# Mutating a nanobody against Cysteine-rich CPCC

The target is Cysteine-rich CPCC, from Micromonosporaceae.

Target sequence: MSGPTGPVAAARTSGWATLAALPRLWNAAPVGEQSVPVACPCCASRTGGGTCPVCFWTDDGQTDTDADVVRGGPNGDLSLSHARLNFAVYGASHPRYQDMVRAPRPDELP

Starting nanobody, numbered sequentially along the chain: QVQLVESGGGSVQAGGSLRLSCAASGVTGSILIMGWFRQAPGKQREFVAAITIGGGTLYYADSVKGRFTITRDNAKNTMYLQMDSLKPEDTAVYYCNAIIRESPSIIRSYWGQGTQVTVSS

Predicted structure:
């Protein structure tokens, strides 16, 4: 199947009904270069901030330097460090999210 | 590349002690977290303990609190797990894990091959 929906195995392959190409507007300069989506601080997938669909960590602005702080917001009692450990084992920032997350798409990989 | 080598596993009677070591080599980035996980036959791998860079924050599973102590030697990139008051239910293969920032946009998780701990009653 073009737009091959492979039900099986990993690795994504594309293909389907051809997407309509966007018309190129010469007289409208292309909007500046498309920025790379922000990497999730927990799993590093480039999912663009907010609540990451790959690991379910919600980007609250924490970085490596304050990763041990529990901020108590959308991540509850979970620190970024704890989320990173959970992701290494469970594929999610917390085991309670294992059924809510998905594999990263090819364009989300670092 | 990065290698994690566990050592210190073995057999001991209930109530005994063991000390595990995990040495990291080939690290070119910054280690953010090192931790121990374990897997008993027929069970899922489970978290045991972890320590963050600089040794400022320690994480323990409830089942090991008060019995296990994790420490880190920053100069050697080596993590230790002191396991006291061992119980038969602690029997498992213990795996070292390291979470390493390799670039501003890349974090990777690495695993050792595991070391067997057997606690007999």
């Amino acid at each position: 199947m073009s737009g091959p929906t492979g039900p099986v195995a990993a690795a994504r392959t594309s293909g389907w009904a051809t997407l309509a190409a966007l018309p190129r507007l010469w007289n409208a300069a292309p909007v500046g270069e498309q920025s790379v989506p922000v990497a999730c601080p927990c799993c590093a997938s480039r999912t663009g901030g907010g609540t990451c669909p790959v690991c379910f960590w919600t980007d609250d602005g924490q970085t490596d330097t304050d990763a041990d702080v529990v901020r108590g917001g959308p991540n509850g009692d979970l620190s970024l460090s704890h989320a990173r450990l959970n992701f290494a084992v469970y594929g999610a920032s917390h085991p309670r999210y294992q059924d809510m997350v998905r594999a990263p798409r090819p364009d989300e990989l670092p | 590349q990065v290698q994690l080598v566990e050592s210190g596993g073995g057999s001991v009677q209930a109530g005994g002690s063991l000390r595990l070591s995990c040495a990291a080599s080939g690290v070119t980035g910054s280690i953010l977290i090192m931790g121990w996980f374990r897997q008993a036959p027929g069970k899922q791998r489970e978290f045991v303990a972890a320590i963050t860079i600089g040794g400022g924050t320690l994480y323990y599973a409830d089942s090991v609190k008060g019995r296990f102590t994790i420490t880190r030697d920053n100069a050697k990139n080596t993590m230790y797990l002191q396991m006291d008051s061992l119980k038969p239910e602690d029997t498992a293969v213990y795996y070292c894990n390291a979470i390493i920032r390799e670039s501003p946009s890349i974090i990777r998780s690495y695993w050792g091959q595991g070391t067997q701990v057997t606690v007999s009653s």

All structures and binding effects here are computed rather than measured, so they may be mistaken.

## R101K

In the starting design, our first parent, CDR3 residue R101 forms a salt bridge with target D64 and lies near the like-charged target R84. True or false: the R101K variant is predicted to bind less tightly than the parent.

Result: True, far less tightly, and no reliable binding position emerges. Lysine keeps the charge, so arginine's reach or forked hydrogen-bonding tip probably matters.

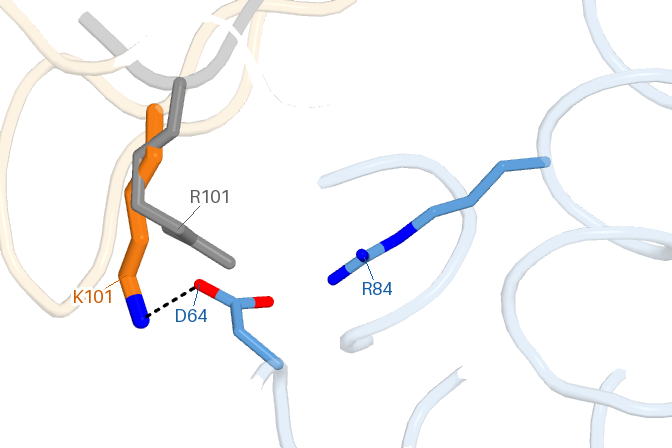
R101K beside target D64 and R84, with the old side chain gray, the new one orange and target residues blue. Each close-up shows one of several predicted models, with close polar atoms joined by dashes; the description keeps to bonds found in a majority of the models.

## G55R and S109A

G55 in CDR2 has no stable target contact, while S109 in CDR3 grazes target A88. Does the G55R/S109A variant show enhanced predicted affinity over the parent?

Result: No, diminished. A109 still grazes A88, and R55 rests against target D68, but binder Y59 loses its hydrogen bond to that aspartate. Arginine may disturb the existing network, though neither mutation is tested alone.

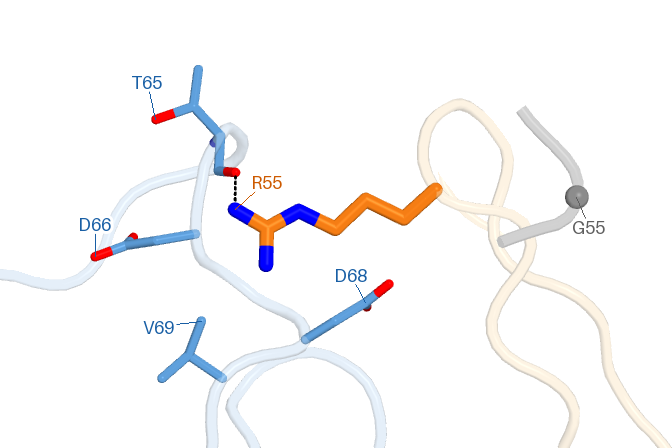
G55R with target T65, D66, D68 and V69, the parent overlaid on the new pose.

## T52Q and I99V

T52 in CDR2 hydrogen-bonds to target D68, and I99 in CDR3 lies against target R84 and L85. Is the T52Q/I99V variant expected to hold on as well as before?

Result: No, it holds on less well. V99 keeps both neighbours and binder I107 gains contact with target A44, but Q52 touches D68 without the hydrogen bond. That loss, or valine's smaller surface, could be responsible.

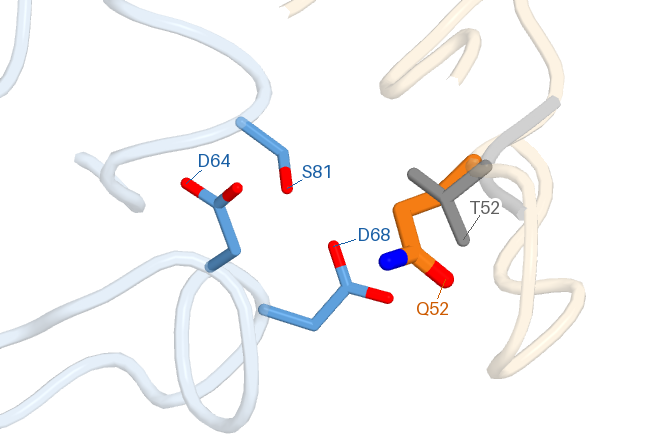
T52Q with target D64, D68 and S81.

## I99N and S109F

Binder I99 covers target R84 and L85, while binder S109 skims A88 on the same target helix. Classify the I99N/S109F variant's predicted effect as affinity-enhancing, affinity-reducing or neutral.

Result: Strongly affinity-reducing, with no dependable pose. Polar asparagine may suit the leucine poorly, or phenylalanine may crowd the helix.

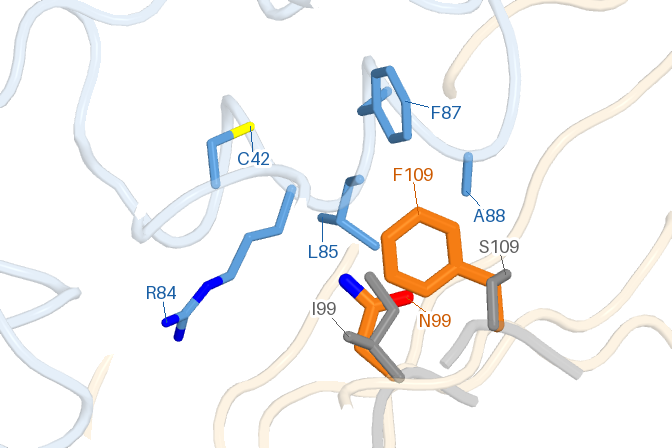
I99N and S109F with target C42, R84, L85, F87 and A88.

## R101N

This mutation puts a short, neutral amide where the binder's arginine pairs with target D64. What is the impact of R101N on modelled binding strength?

Result: It decreases sharply, and the binder cannot be placed with confidence. Since lysine also fares badly, the position seems to need arginine's shape, probably along with its charge.

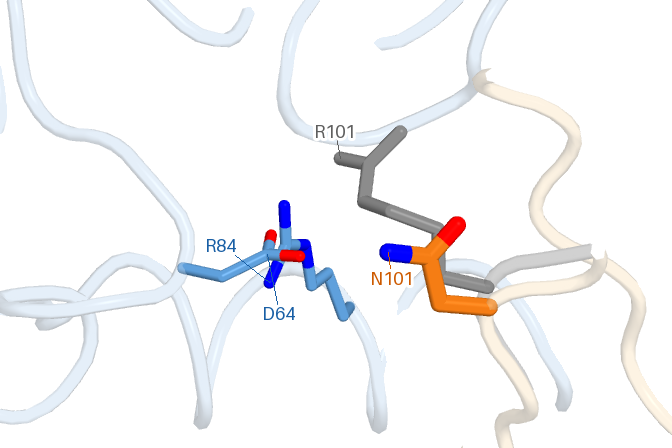
R101N overlaid on the parent's pose, with target D64 and R84.

## R101Y and I107F

Binder R101 pairs with target D64, and I107, also in CDR3, brushes target P41, A44 and R84. Statement: R101Y with I107F would impair predicted recognition of the target. True?

Result: True, severely, and no clear pose remains. Losing arginine could suffice, judging from the single mutations, so the effect of F107 is unknown.

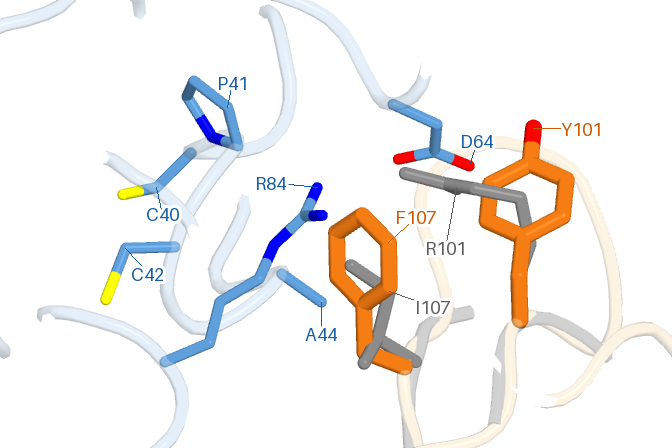
R101Y and I107F on the parent's pose, with target residues including P41, A44, D64 and R84.

## I33T and Y59K

I33 in CDR1 contacts target S81 and L85. Y59 in CDR2 also contacts S81 and hydrogen-bonds to target D68 and S79. True or false: the I33T/Y59K variant binds less tightly in the prediction.

Result: True. T33 retains only L85, and K59 finds no lasting partner. A flexible lysine apparently cannot replace tyrosine's ring and hydroxyl, although the smaller threonine may share the blame.

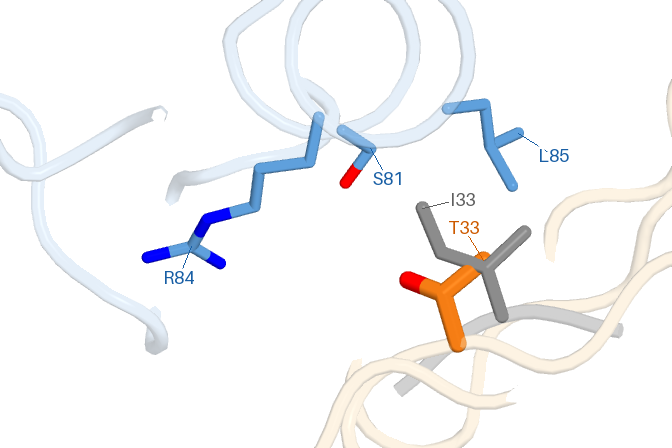
I33T with target S81, R84 and L85.

## A50S

The methyl group of A50 in CDR2 sits against target L85. Does the A50S variant show enhanced computed affinity?

Result: No, greatly diminished, without a trustworthy pose. Serine adds just a hydroxyl, but burying one against leucine probably costs hydrogen bonds to water without replacing them.

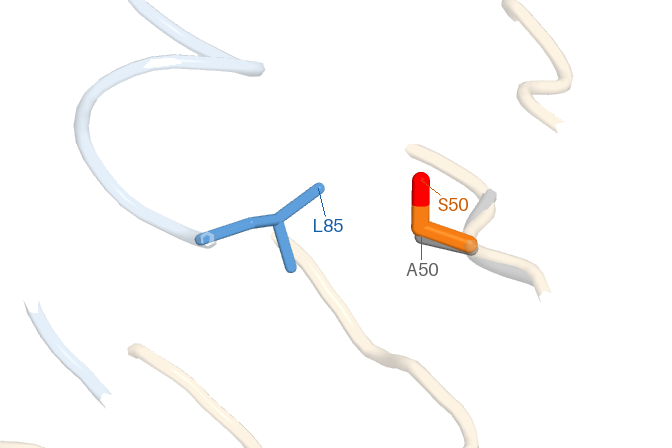
A50S on the parent's pose, with target L85.

## T52H and I99R

Binder T52 hydrogen-bonds to target D68, and binder I99 meets target R84 and L85. Is the T52H/I99R variant predicted to hold on as well as the parent?

Result: No, far less well, and its placement is uncertain. R99 would bring positive charge beside R84, while histidine may be too bulky to copy threonine's bond.

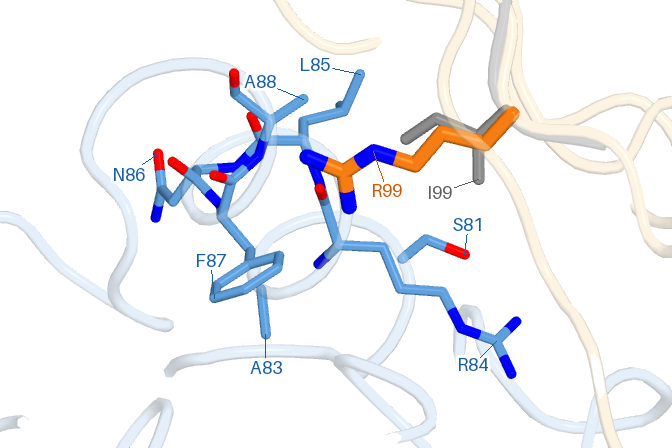
I99R on the parent's pose, with target residues including S81, R84, L85 and A88.

## T52S and I99F

Binder T52 both touches and hydrogen-bonds to target D68, while binder I99 leans on target R84 and L85. Is the T52S/I99F variant modelled as affinity-enhancing, affinity-reducing or neutral?

Result: Affinity-reducing. S52 keeps the bond but not the packing, and F99 trades L85 for target A88. The binder shifts: its Y59 gains L85, but I33, F37 and W111 lose target S81, L85 and V89, respectively. The larger ring may fit the helix less well.

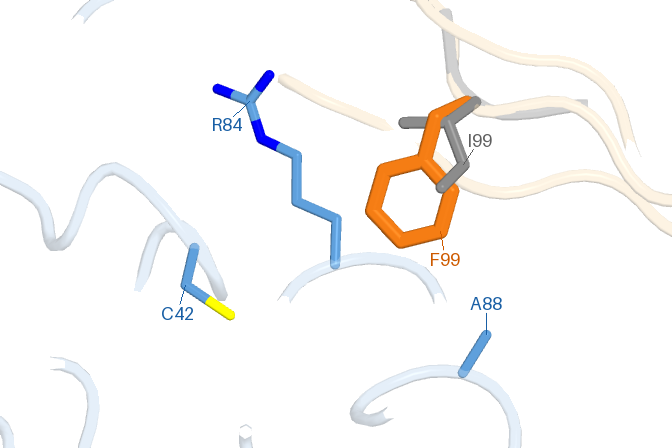
I99F with target C42, R84 and A88, the parent overlaid on the new pose.

## S105R and I106T

In CDR3, S105 lightly touches target A44, R46 and P110, and I106 rests on P110. How do S105R and I106T affect predicted binding strength?

Result: It is essentially unaffected, so the parent stays. R105 approaches the like-charged R46, and T106 only grazes P110. Both changes look unfavourable, which suggests that this edge of the interface is forgiving.

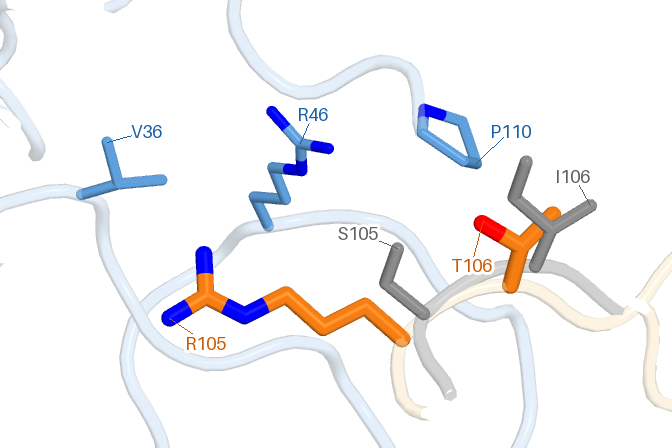
S105R and I106T with target V36, R46 and P110.

## S30R

S30 in CDR1 makes no consistent contact with the target. Statement: S30R would impair modelled recognition. True?

Result: Not true; predicted recognition improves, and this variant becomes the parent. R30 forms a salt bridge with target D64. Binder Y59 gains target L85, while binder F37 loses it and binder W111 loses target V89. The likely benefit is a long, positive side chain reaching an acid that serine does not.

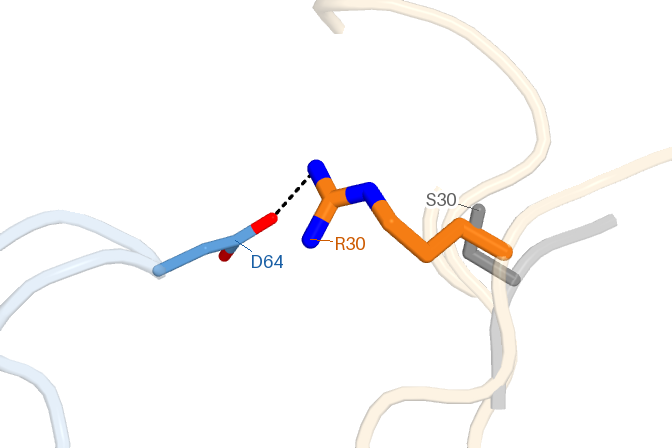
S30R with target D64.

## N97G and S105V

In CDR3, N97 skims target A88, and S105 skims target A39, A44, R46 and P110. True or false: the N97G/S105V variant is expected to bind less tightly than the parent.

Result: False; it is predicted to bind more tightly, and both mutations are carried forward. G97 has no stable contact and V105 only brushes A44 and P110, but the binder repositions. Its framework F37 meets target L85 and Y90, and its R45 makes a backbone hydrogen bond to Y90. Binder I33 leaves target R84, and binder A50 and Y59 leave L85. The gain may come from this reseating, but neither mutation can be credited alone.

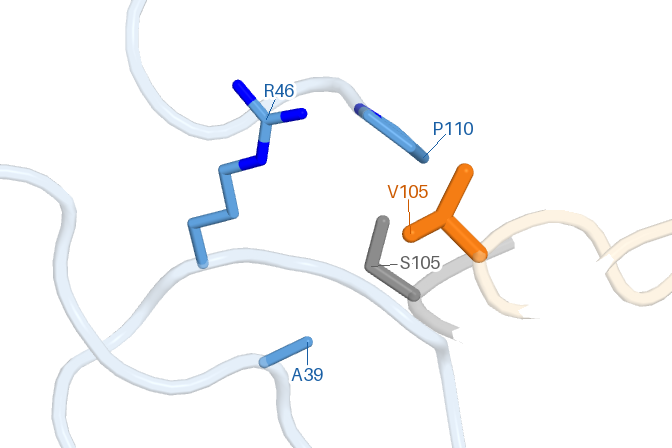
S105V with target A39, R46 and P110.

## T57R and Y59R

In CDR2, T57 and Y59 both hydrogen-bond to target D68. Y59 also bonds to target S79 and lies against S79, S81 and H82. Does the T57R/Y59R variant show enhanced predicted affinity?

Result: No, greatly diminished, with no convincing pose. Opposite charge alone seems insufficient near D68, where well-placed hydroxyls may matter more.

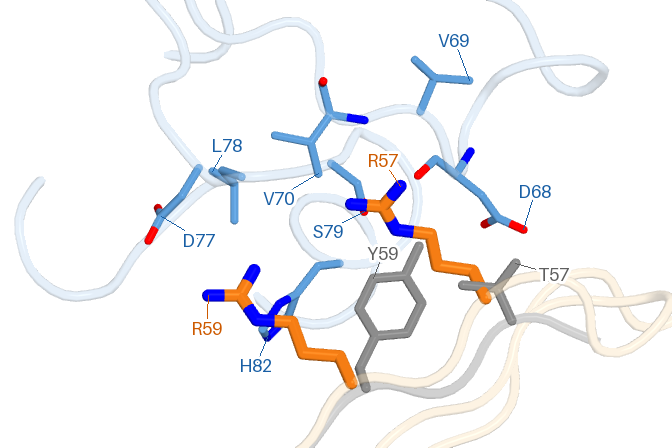
T57R and Y59R on the parent's pose, with target residues including D68, S79 and H82.

## G55R and S109A on the current parent

Binder G55 now grazes target D68, and binder S109 still grazes target A88. In this background, is the G55R/S109A variant expected to hold on as well as its parent?

Result: No, far less well, and it lacks a reliable pose. The pair costs more than before, perhaps because the repositioned binder has less room for arginine.

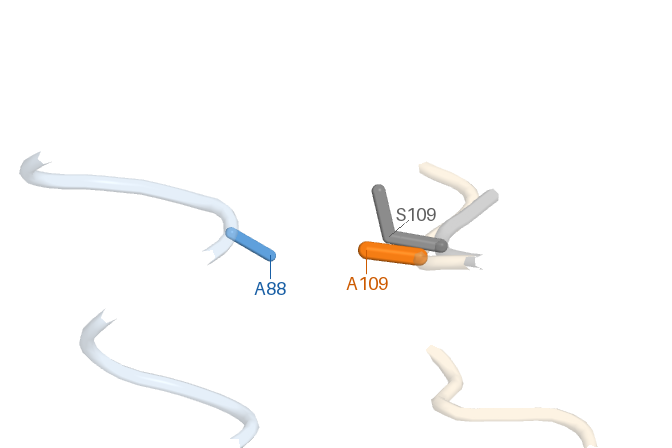
S109A on the parent's pose, with target A88.

## G55R and I106G

Binder G55 sits at the edge of target D68, while binder I106 now has no persistent contact. Classify the G55R/I106G variant's computed effect: affinity-enhancing, affinity-reducing or neutral?

Result: Affinity-reducing. R55 only brushes target D68 and V69, and G106 brushes target A44. The binder moves, bringing its F47, A50 and Y59 onto target L85, but F37 and R45 lose target Y90, and F47 loses target H82. Every variant with G55R has fallen behind, which makes it a suspect, though it is never isolated.

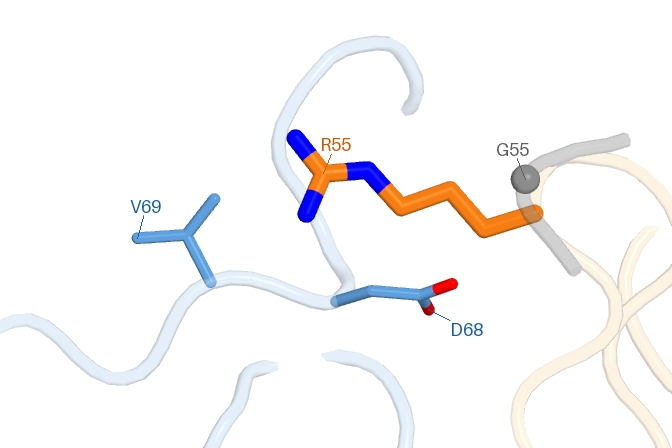
G55R with target D68 and V69.

## R108G

R108 in CDR3 has no regular partner on the target. Identify the impact of R108G on predicted binding strength.

Result: It decreases steeply, leaving no well-defined pose. Contacts do not explain this; arginine may support the loop's shape or contribute useful overall charge.

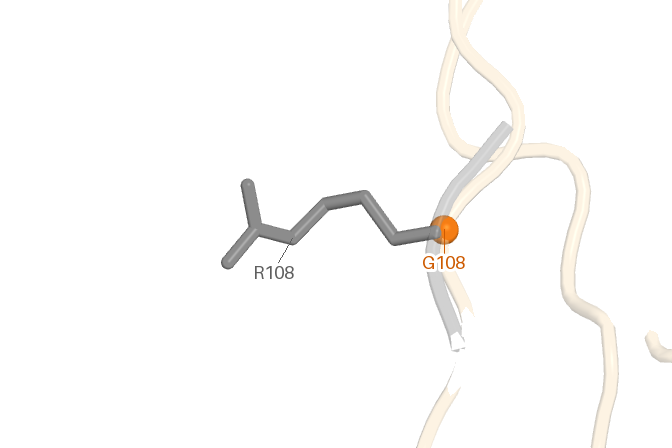
R108G overlaid on the parent's pose.

## V105S and R108A

Binder V105 lightly touches target A44 and P110, while binder R108 lacks a steady contact. Statement: V105S with R108A would impair predicted recognition. True?

Result: True, severely, and the pose is again uncertain. With both glycine and alanine faring badly at 108, the missing arginine seems a likelier cause than glycine's flexibility alone, although V105S may contribute.

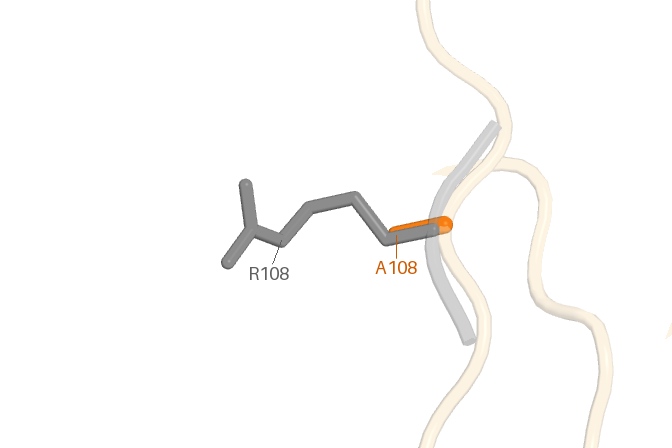
R108A overlaid on the parent's pose.

## G54A and I106G

Neither G54 in CDR2 nor I106 in CDR3 maintains contact with the target. True or false: the G54A/I106G variant is modelled to bind less tightly than the parent.

Result: False; predicted binding is tighter, and both mutations are kept. Neither new residue makes a stable contact, but the pose changes. Binder F47 gains target L85 and Y90, and binder A50 regains L85. Binder F37 releases both, and binder R45 loses its bond to Y90. Altered loop flexibility may allow a better fit, though the two contributions cannot be separated.

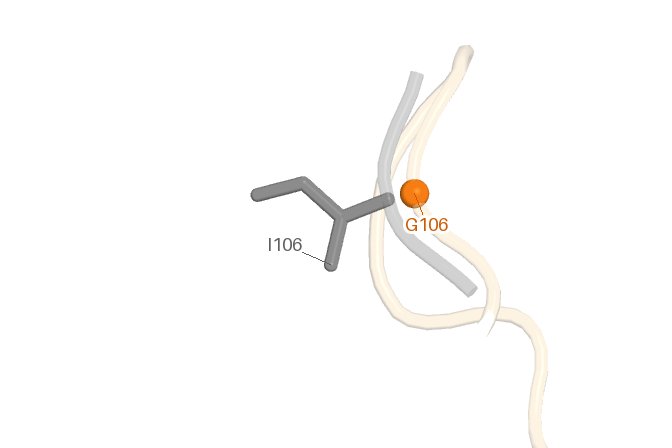
I106G, with the parent overlaid on the new pose.

## What the predictions favor

The best design carries S30R, G54A, N97G, S105V and I106G, and is predicted to bind far better than the start, with a confidently modelled interface.

Final sequence: QVQLVESGGGSVQAGGSLRLSCAASGVTGRILIMGWFRQAPGKQREFVAAITIAGGTLYYADSVKGRFTITRDNAKNTMYLQMDSLKPEDTAVYYCGAIIRESPVGIRSYWGQGTQVTVSS

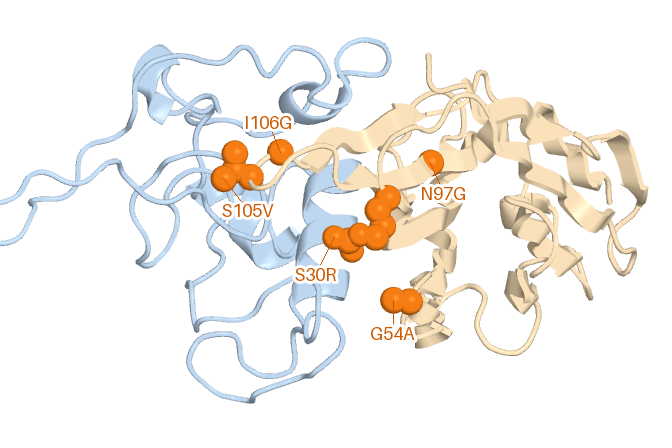
The final complex, with the target pale blue, the binder pale orange and side chains that differ from the start as orange spheres.

Along the target helix from S81 to Y90, the predictions favor a largely hydrophobic binder surface. Binder I33, F47, A50, Y59 and I99 surround target L85, with binder F37, R45 and F47 on V89 and binder W111 on A88. Position 50 appears to need a small nonpolar residue, and no variant replacing I99 matches its parent.

The target's two contacted aspartates seem to want different partners. D64 favors arginines at binder positions 30 and 101, with L32 packed alongside. D68 favors the hydroxyls of binder T52 and T57, while nearby Y59 bonds to target S79.

The predictions argue against replacing binder R101, adding positive side chains to CDR2, putting polar groups against target L85, or removing binder R108 merely because it lacks contacts. They favor preserving the core while varying peripheral loop positions, where a mutation can add a salt bridge or may help the binder settle against the helix.